Designing a minibinder against an Enterobacter PBP-family protein

The target, a PBP-family phospholipid-binding protein from an unclassified Enterobacter, posed an awkward chemical problem. The site was almost entirely loop, with asparagines, lysines and threonines set among prolines and a few other nonpolar residues. A helical binder had to cover these scattered greasy patches without leaving the polar groups between them stranded. All structures and outcomes described here were computed, with each design judged at its predicted interface, and none was measured.

Target sequence: MFYGASVSASELFMLQSPAFADNALMEKKFAGNAKNNPNCTGENTSPALIWSNPPVNTKSFVLIMHDPEGAKGLGVTHLVAYNISPSATGIAANDLRDGKNFTGGKNTPGTTAWYGPCPPPGSGAHHYVFTLIATDVAPDLPEGLTRDELMAKLKGKALAAAGLIGRFGQ

Starting binder, 84 residues: MRRERIERFRRAIKDLLELLFERIREGEDELEIAFMRVSAIMNEWEENPDLMEEAARRIERALREFLDDEEIRRLLERLRELAR

Predicted structure:
Amino acid sequence: MFYGASVSASELFMLQSPAFADNALMEKKFAGNAKNNPNCTGENTSPALIWSNPPVNTKSFVLIMHDPEGAKGLGVTHLVAYNISPSATGIAANDLRDGKNFTGGKNTPGTTAWYGPCPPPGSGAHHYVFTLIATDVAPDLPEGLTRDELMAKLKGKALAAAGLIGRFGQ
Amino acid sequence: MRRERIERFRRAIKDLLELLFERIREGEDELEIAFMRVSAIMNEWEENPDLMEEAARRIERALREFLDDEEIRRLLERLRELAR
Repeated sequence: MFYGASVSASELFMLQSPAFADNALMEKKFAGNAKNNPNCTGENTSPALIWSNPPVNTKSFVLIMHDPEGAKGLGVTHLVAYNISPSATGIAANDLRDGKNFTGGKNTPGTTAWYGPCPPPGSGAHHYVFTLIATDVAPDLPEGLTRDELMAKLKGKALAAAGLIGRFGQ
Repeated sequence: MRRERIERFRRAIKDLLELLFERIREGEDELEIAFMRVSAIMNEWEENPDLMEEAARRIERALREFLDDEEIRRLLERLRELAR
């Protein structure tokens, strides 16, 4: 790494949480609390997230939380967040629950904020994949886009991505 | 009278959610996404309970692939009748 290579190693676009390590179990408080869903056993609090080294020309961030094991592999999107300020270096605890500092898209249940993990008991710990995308899209997209609709608007405009996995099972 | 109809509508949605959850527990896992959608529709409807017709239409759409289930059809018809 004597030439050029030192630039790439020290400048990785990284996503982390102070609440859990990558690929570690998340605390139960982050699990969902949806009424009339017995699989939702938590408090629906949302974790803080922090990130570093985004591309310098970022115009906005997108944050998706997706469970690819949900619905027996059909996948369940738990959060679609976008129009996040290019100056942001993180998301505070419970901002994702409270709809603060982002525009909410529609997750698979049809809500527009953090829908915490609600995996069926005995299905093993699911992998809740956080994907942070730095984009060349101005932070003026309309509210209520689904994951697929949002991804279509990012075509050719995604600059970089960073991932983080929290696991949860019951 | 209106309060009574709203309360009957709420009960019918709860009965539907309980049925769906039991079906999922019995192995009909394809209902899981529909269950989550009906639950979310109910939460939104509780903020404006007079909007029963809209809620009924959204619930029917969420369950349109499951109409071969007689109990689901019966509960959806009850929701439609209460919403009129």

In the starting model, the binder's first helix laid L17 and F21 against the target loop running from N36 to N39. Its second helix crossed the site, reaching target K35 and N37, the A71–V76 stretch, and T108 and P109.

1. E32K, M36E and R37K, all in the binder's second helix, gave a predicted loss. Binder E32 had rested against target A71 and M36 against target V76 and P109, while R37 touched P109 and hydrogen-bonded to the target backbone at T108. The variant could not be placed reliably. Putting a carboxylate against valine and proline was a plausible cost, but the three edits could not be separated.

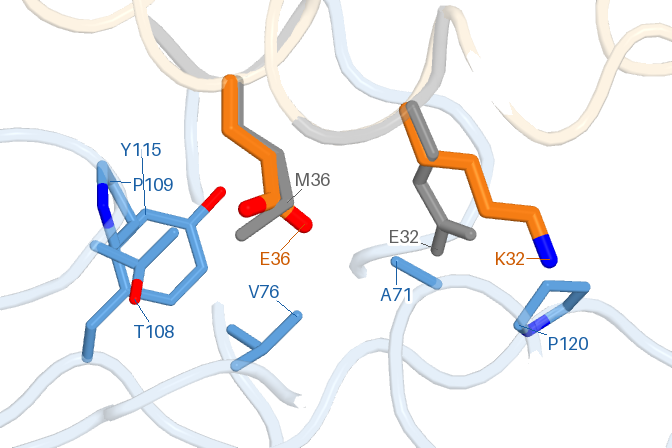
M36E and E32K, laid onto the earlier pose near target A71, V76 and P109, with old side chains gray, new ones orange and target residues blue. Each close-up shows one of several predicted models, with close polar atoms joined by dashes; some don't hold up in repeat predictions, and the text doesn't count them.

2. With F21R, M36Y and R37Q, the design ranked lower than the start, and its docking was uncertain. The edits replaced the ring lying on target P38 and N39 with a charge, stiffened and enlarged the side chain facing target V76, and removed the arginine that reached the T108 backbone. Any of these could have been responsible.

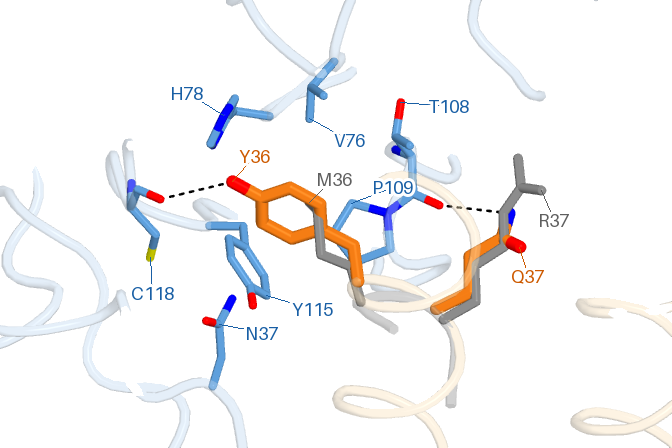
M36Y and R37Q near target V76, T108 and P109.

3. K14S and L17I in the first helix, with A40L in the second, left the ranking essentially unchanged and were not kept. Binder S14 lost the lysine's faint contact with target N36, and I17 only grazed that residue. In exchange, L40 settled against target G110 and T111, and binder F35, S39 and N43 added contacts with the target's K35–P38 stretch. The gains and losses may have cancelled.

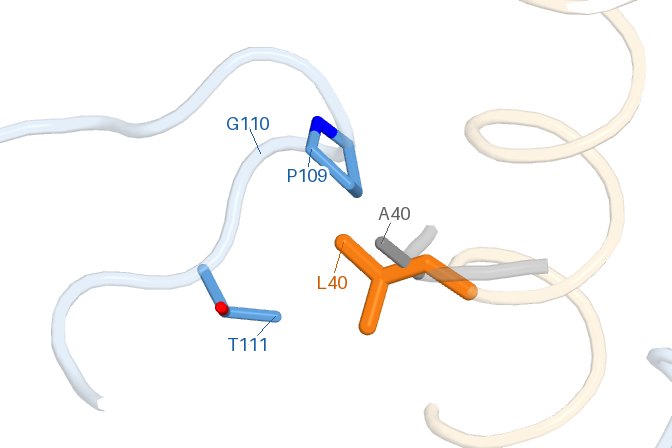
A40L beside target P109, G110 and T111.

4. D29E alone underperformed the starting design in silico. Binder D29, in the second helix, had lain against target K72 and formed a salt bridge with it. Glutamate kept the charge and added a methylene, yet no dependable pose emerged. The extra length may have fitted poorly in this setting, although the contacts could not show that.

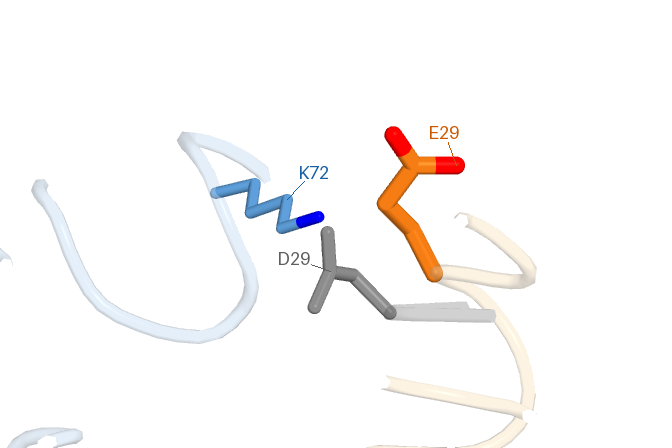
D29E beside target K72.

5. F21Y improved the modelled interface and became the best design so far. The binder's ring stayed on target P38, and the tyrosine now hydrogen-bonded to target N39. This looked like a good chemical match, with an aromatic face for the proline and a hydroxyl for the neighbouring amide. Binder F35 also reached target P38, and binder N43 gained a hydrogen bond to the backbone of target K35.

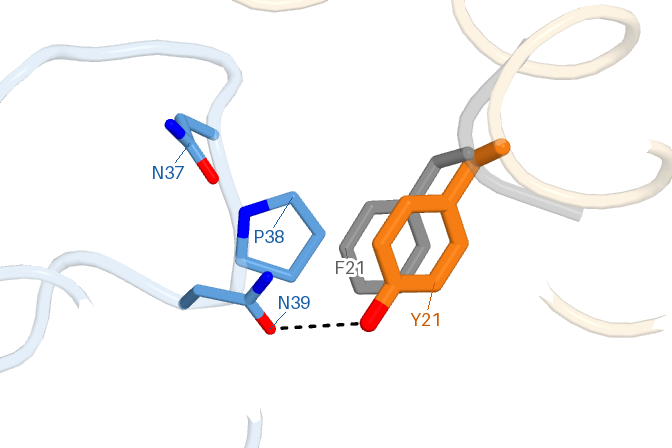
F21Y against target N37, P38 and N39.

6. E32W produced a large predicted loss relative to the F21Y design. There, binder E32 had both leaned on target A71 and hydrogen-bonded to its backbone. With tryptophan, the binder's position became uncertain. The indole was probably too bulky so close to the target main chain, and it could not offer the glutamate's polar chemistry.

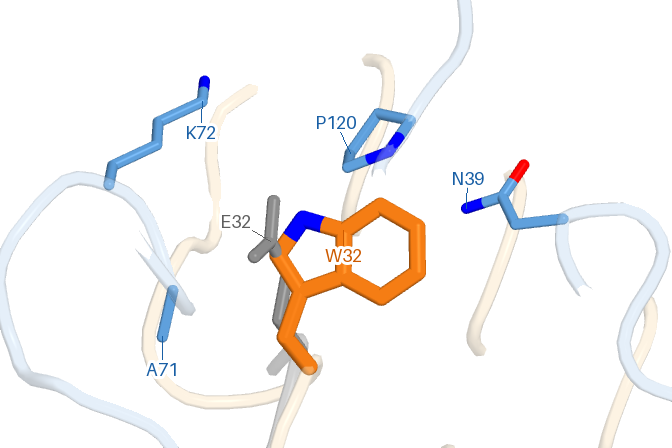
E32W near target N39, A71, K72 and P120.

7. D29E, S39G and A40F together ranked higher, and all three were carried forward. Binder F40 spread across target P109, T111 and Y115, where alanine had reached only P109. Binder E29 gave up the salt bridge but lay along target K72 and L74, and the backbone of binder I24 hydrogen-bonded to K72. Binder G39 and N43 no longer bonded to the target K35 backbone, and binder F35 and M42 lost contacts with the same loop. Broader nonpolar contact may have outweighed those losses, but no single edit could be credited. Since D29E alone had ranked lower, its effect seemed to depend on its surroundings.

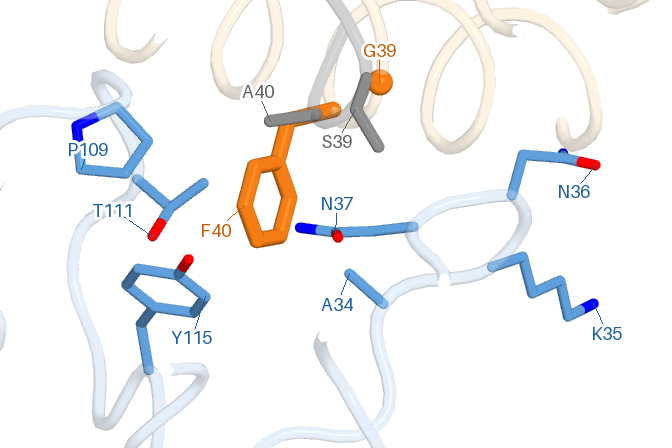
A40F and S39G near target K35, N36, P109, T111 and Y115.

8. On F35T, the modelled interface deteriorated sharply. The phenyl ring of binder F35, in the second helix, had covered target N37, and the threonine variant had no trustworthy placement. A short, branched side chain presumably could not replace that broad surface, even though its hydroxyl might seem a natural partner for asparagine.

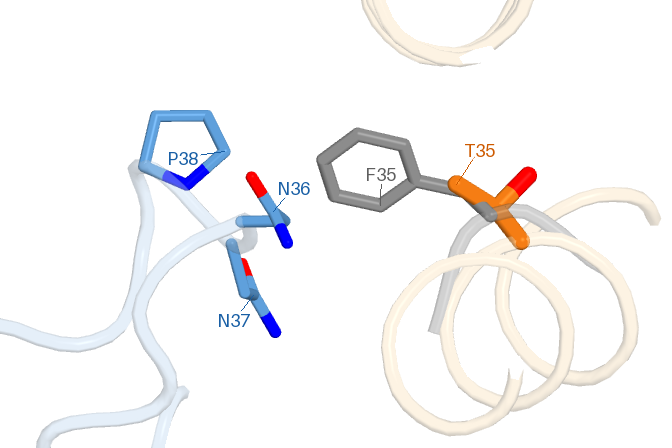
F35T near target N36, N37 and P38.

9. The pair I24M and N43D brought a predicted gain and was retained. Binder N43, in the second helix, had only brushed target A34 and K35, whereas D43 hydrogen-bonded to target N36. In the first helix, M24 lost the backbone hydrogen bond to target K72 and only skimmed the target at N39 and K72. A carboxylate accepting a bond from asparagine was the more obvious explanation, but neither edit was tested alone.

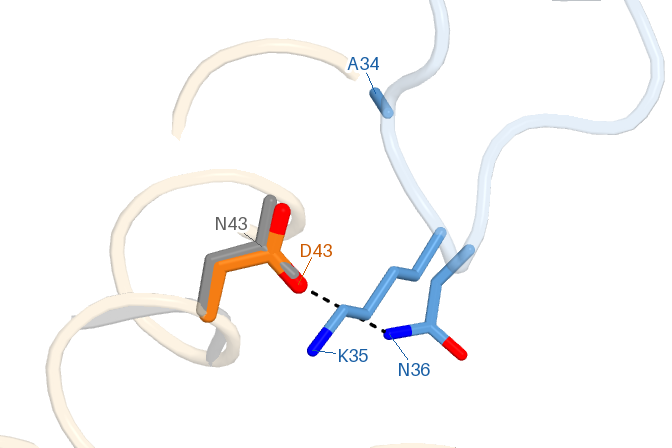
N43D beside target A34, K35 and N36.

10. F40H outperformed the best design so far in silico and replaced it. Binder F40 had touched target A34, P109, T111 and Y115, while histidine sat against G110 and T111. The reduced reach did not itself explain the gain. A smaller, polar ring may have better suited the exposed backbone and threonine of this loop.

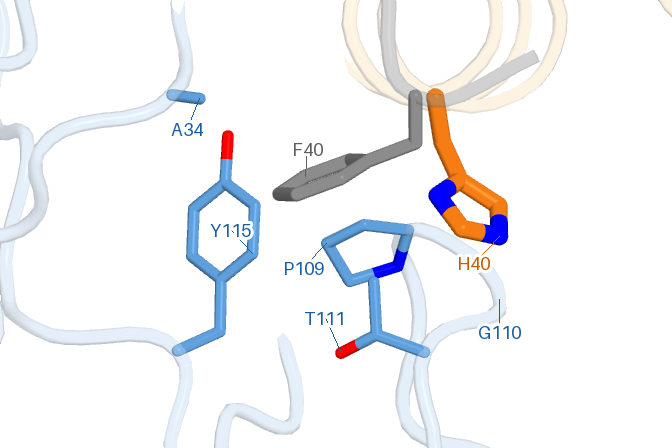
F40H near target P109, G110, T111 and Y115.

11. I33L, G39H and D43W, all in the second helix, ranked far lower, with no reliable binding arrangement. Binder I33 had fitted against target A71 and T108, G39 had lain just within reach of target N36, and D43 had hydrogen-bonded to N36. Two new rings could have crowded that asparagine loop while removing its carboxylate partner. The leucine's share of the loss remained unknown.

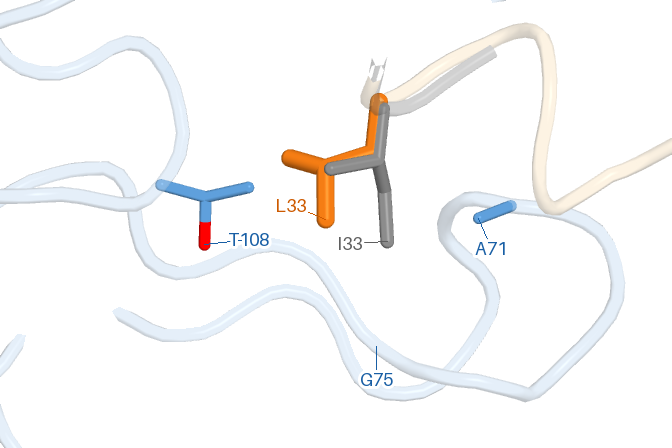
I33L, laid onto the earlier pose near target A71, G75 and T108.

12. A large predicted loss followed G27R, I33Q and M36T. Binder G27, in the loop between the first two helices, had been in marginal contact with target K72, and binder M36 had reached target V76, P109 and Y115. The variant's pose was unresolved. Arginine could have repelled the lysine, and making positions 33 and 36 polar could have weakened the nonpolar centre of the interface.

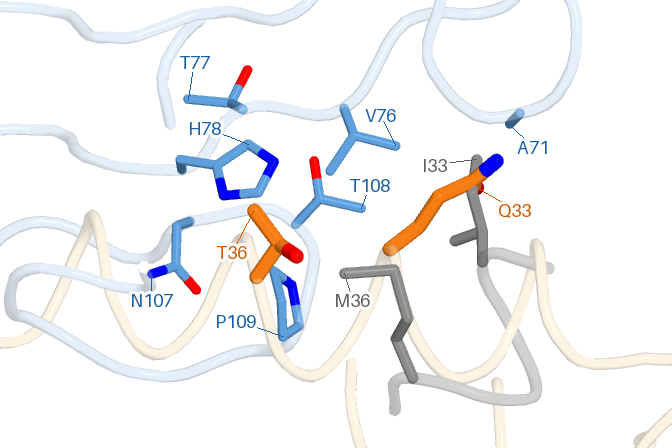
M36T and I33Q, laid onto the earlier pose near target A71, V76, T108 and P109.

13. I33S by itself ranked lower than the best design so far. Binder I33 had spanned target A71 and T108, but serine lost A71 and scarcely reached T108. Removing the branched hydrocarbon probably left a poorly filled space between the two loops.

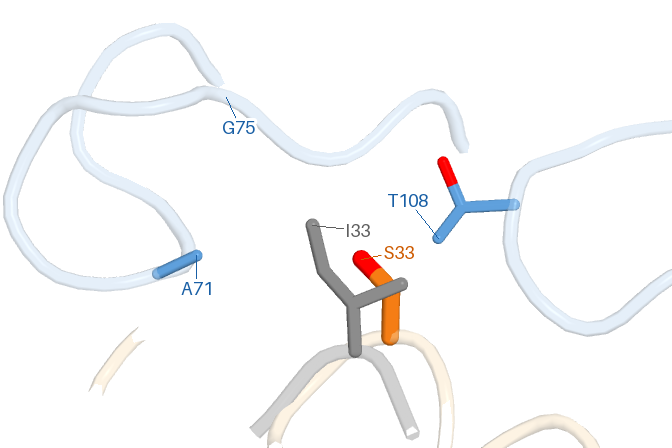
I33S among target A71, G75 and T108.

14. With I33N, the modelled interface deteriorated severely. The binder's asparagine kept contact with target T108 but lost A71, so restoring some size was not enough. Burying an amide with no evident hydrogen-bond partner may have cost more than leaving a gap. Both single edits suggested that this position needed nonpolar bulk.

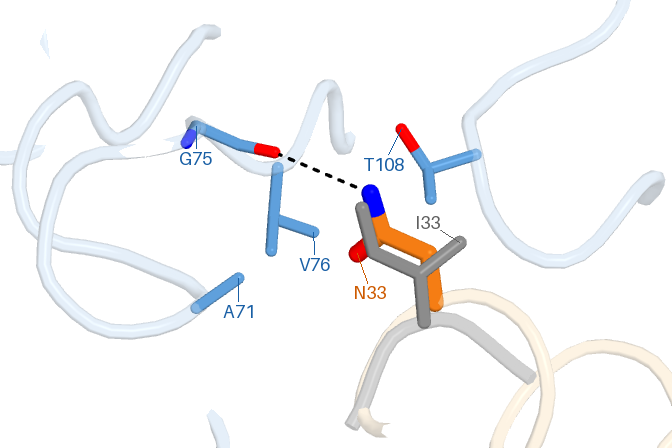
I33N among target A71, G75, V76 and T108.

15. R25G and M52A yielded a predicted gain and were kept. Binder R25, near the end of the first helix, had made no persistent contact, whereas the G25 backbone hydrogen-bonded to target K72. Glycine may have let the turn adjust while removing a positive charge near the lysine. Binder position 52, in the third helix, stayed off the target, and binder M36 lost its contact with target Y115. An indirect contribution from M52A could not be excluded.

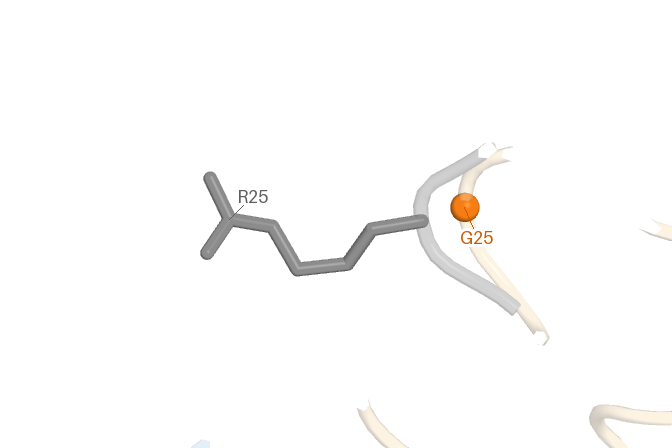
R25G, with no target residue close enough to be drawn.

That last design was the overall best. It ranked far higher than the start and had a confidently predicted interface, carrying F21Y, I24M, R25G, D29E, S39G, A40H, N43D and M52A.

Final binder: MRRERIERFRRAIKDLLELLYERMGEGEEELEIAFMRVGHIMDEWEENPDLAEEAARRIERALREFLDDEEIRRLLERLRELAR

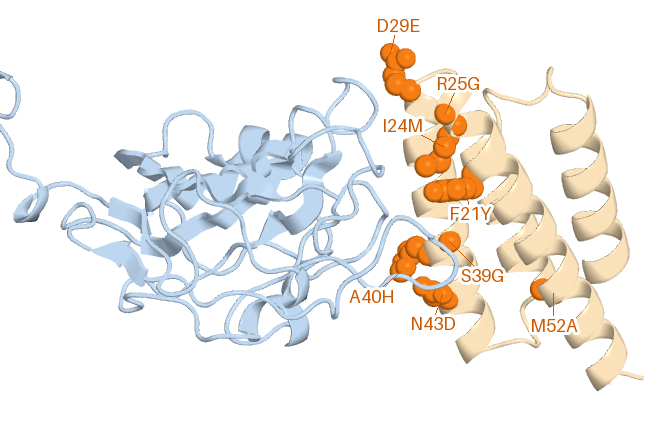
The whole final complex, with the target pale blue, the binder pale orange and side chains that differ from the start shown as orange spheres.

For this target, the predictions favored a nonpolar centre on the binder's second helix, with I33 against target A71 and T108 and M36 against target V76 and P109. Around it, they favored rings matched to the loops: binder F35 over target N37, Y21 on target P38 with a hydrogen bond to N39, and H40 against target G110 and T111.

Hydrogen bonds involving main chain completed the final model. Binder R37 and H40 bonded to the target backbone at T108 and G110, and the backbones of binder G25 and G27 bonded to target K72. Binder E29, E30 and E32 lined the target's A71–L74 stretch, and L17 rested on target N36. The hydrogen bond from binder D43 was not among the final contacts, so it seemed less central.

The clearest things the predictions disfavored were small or polar replacements for binder I33, threonine in place of F35, and tryptophan at 32. Replacing binder M36 or R37, or adding bulk at 39 and 43, also accompanied predicted losses, but only alongside other edits, so those warnings were less certain.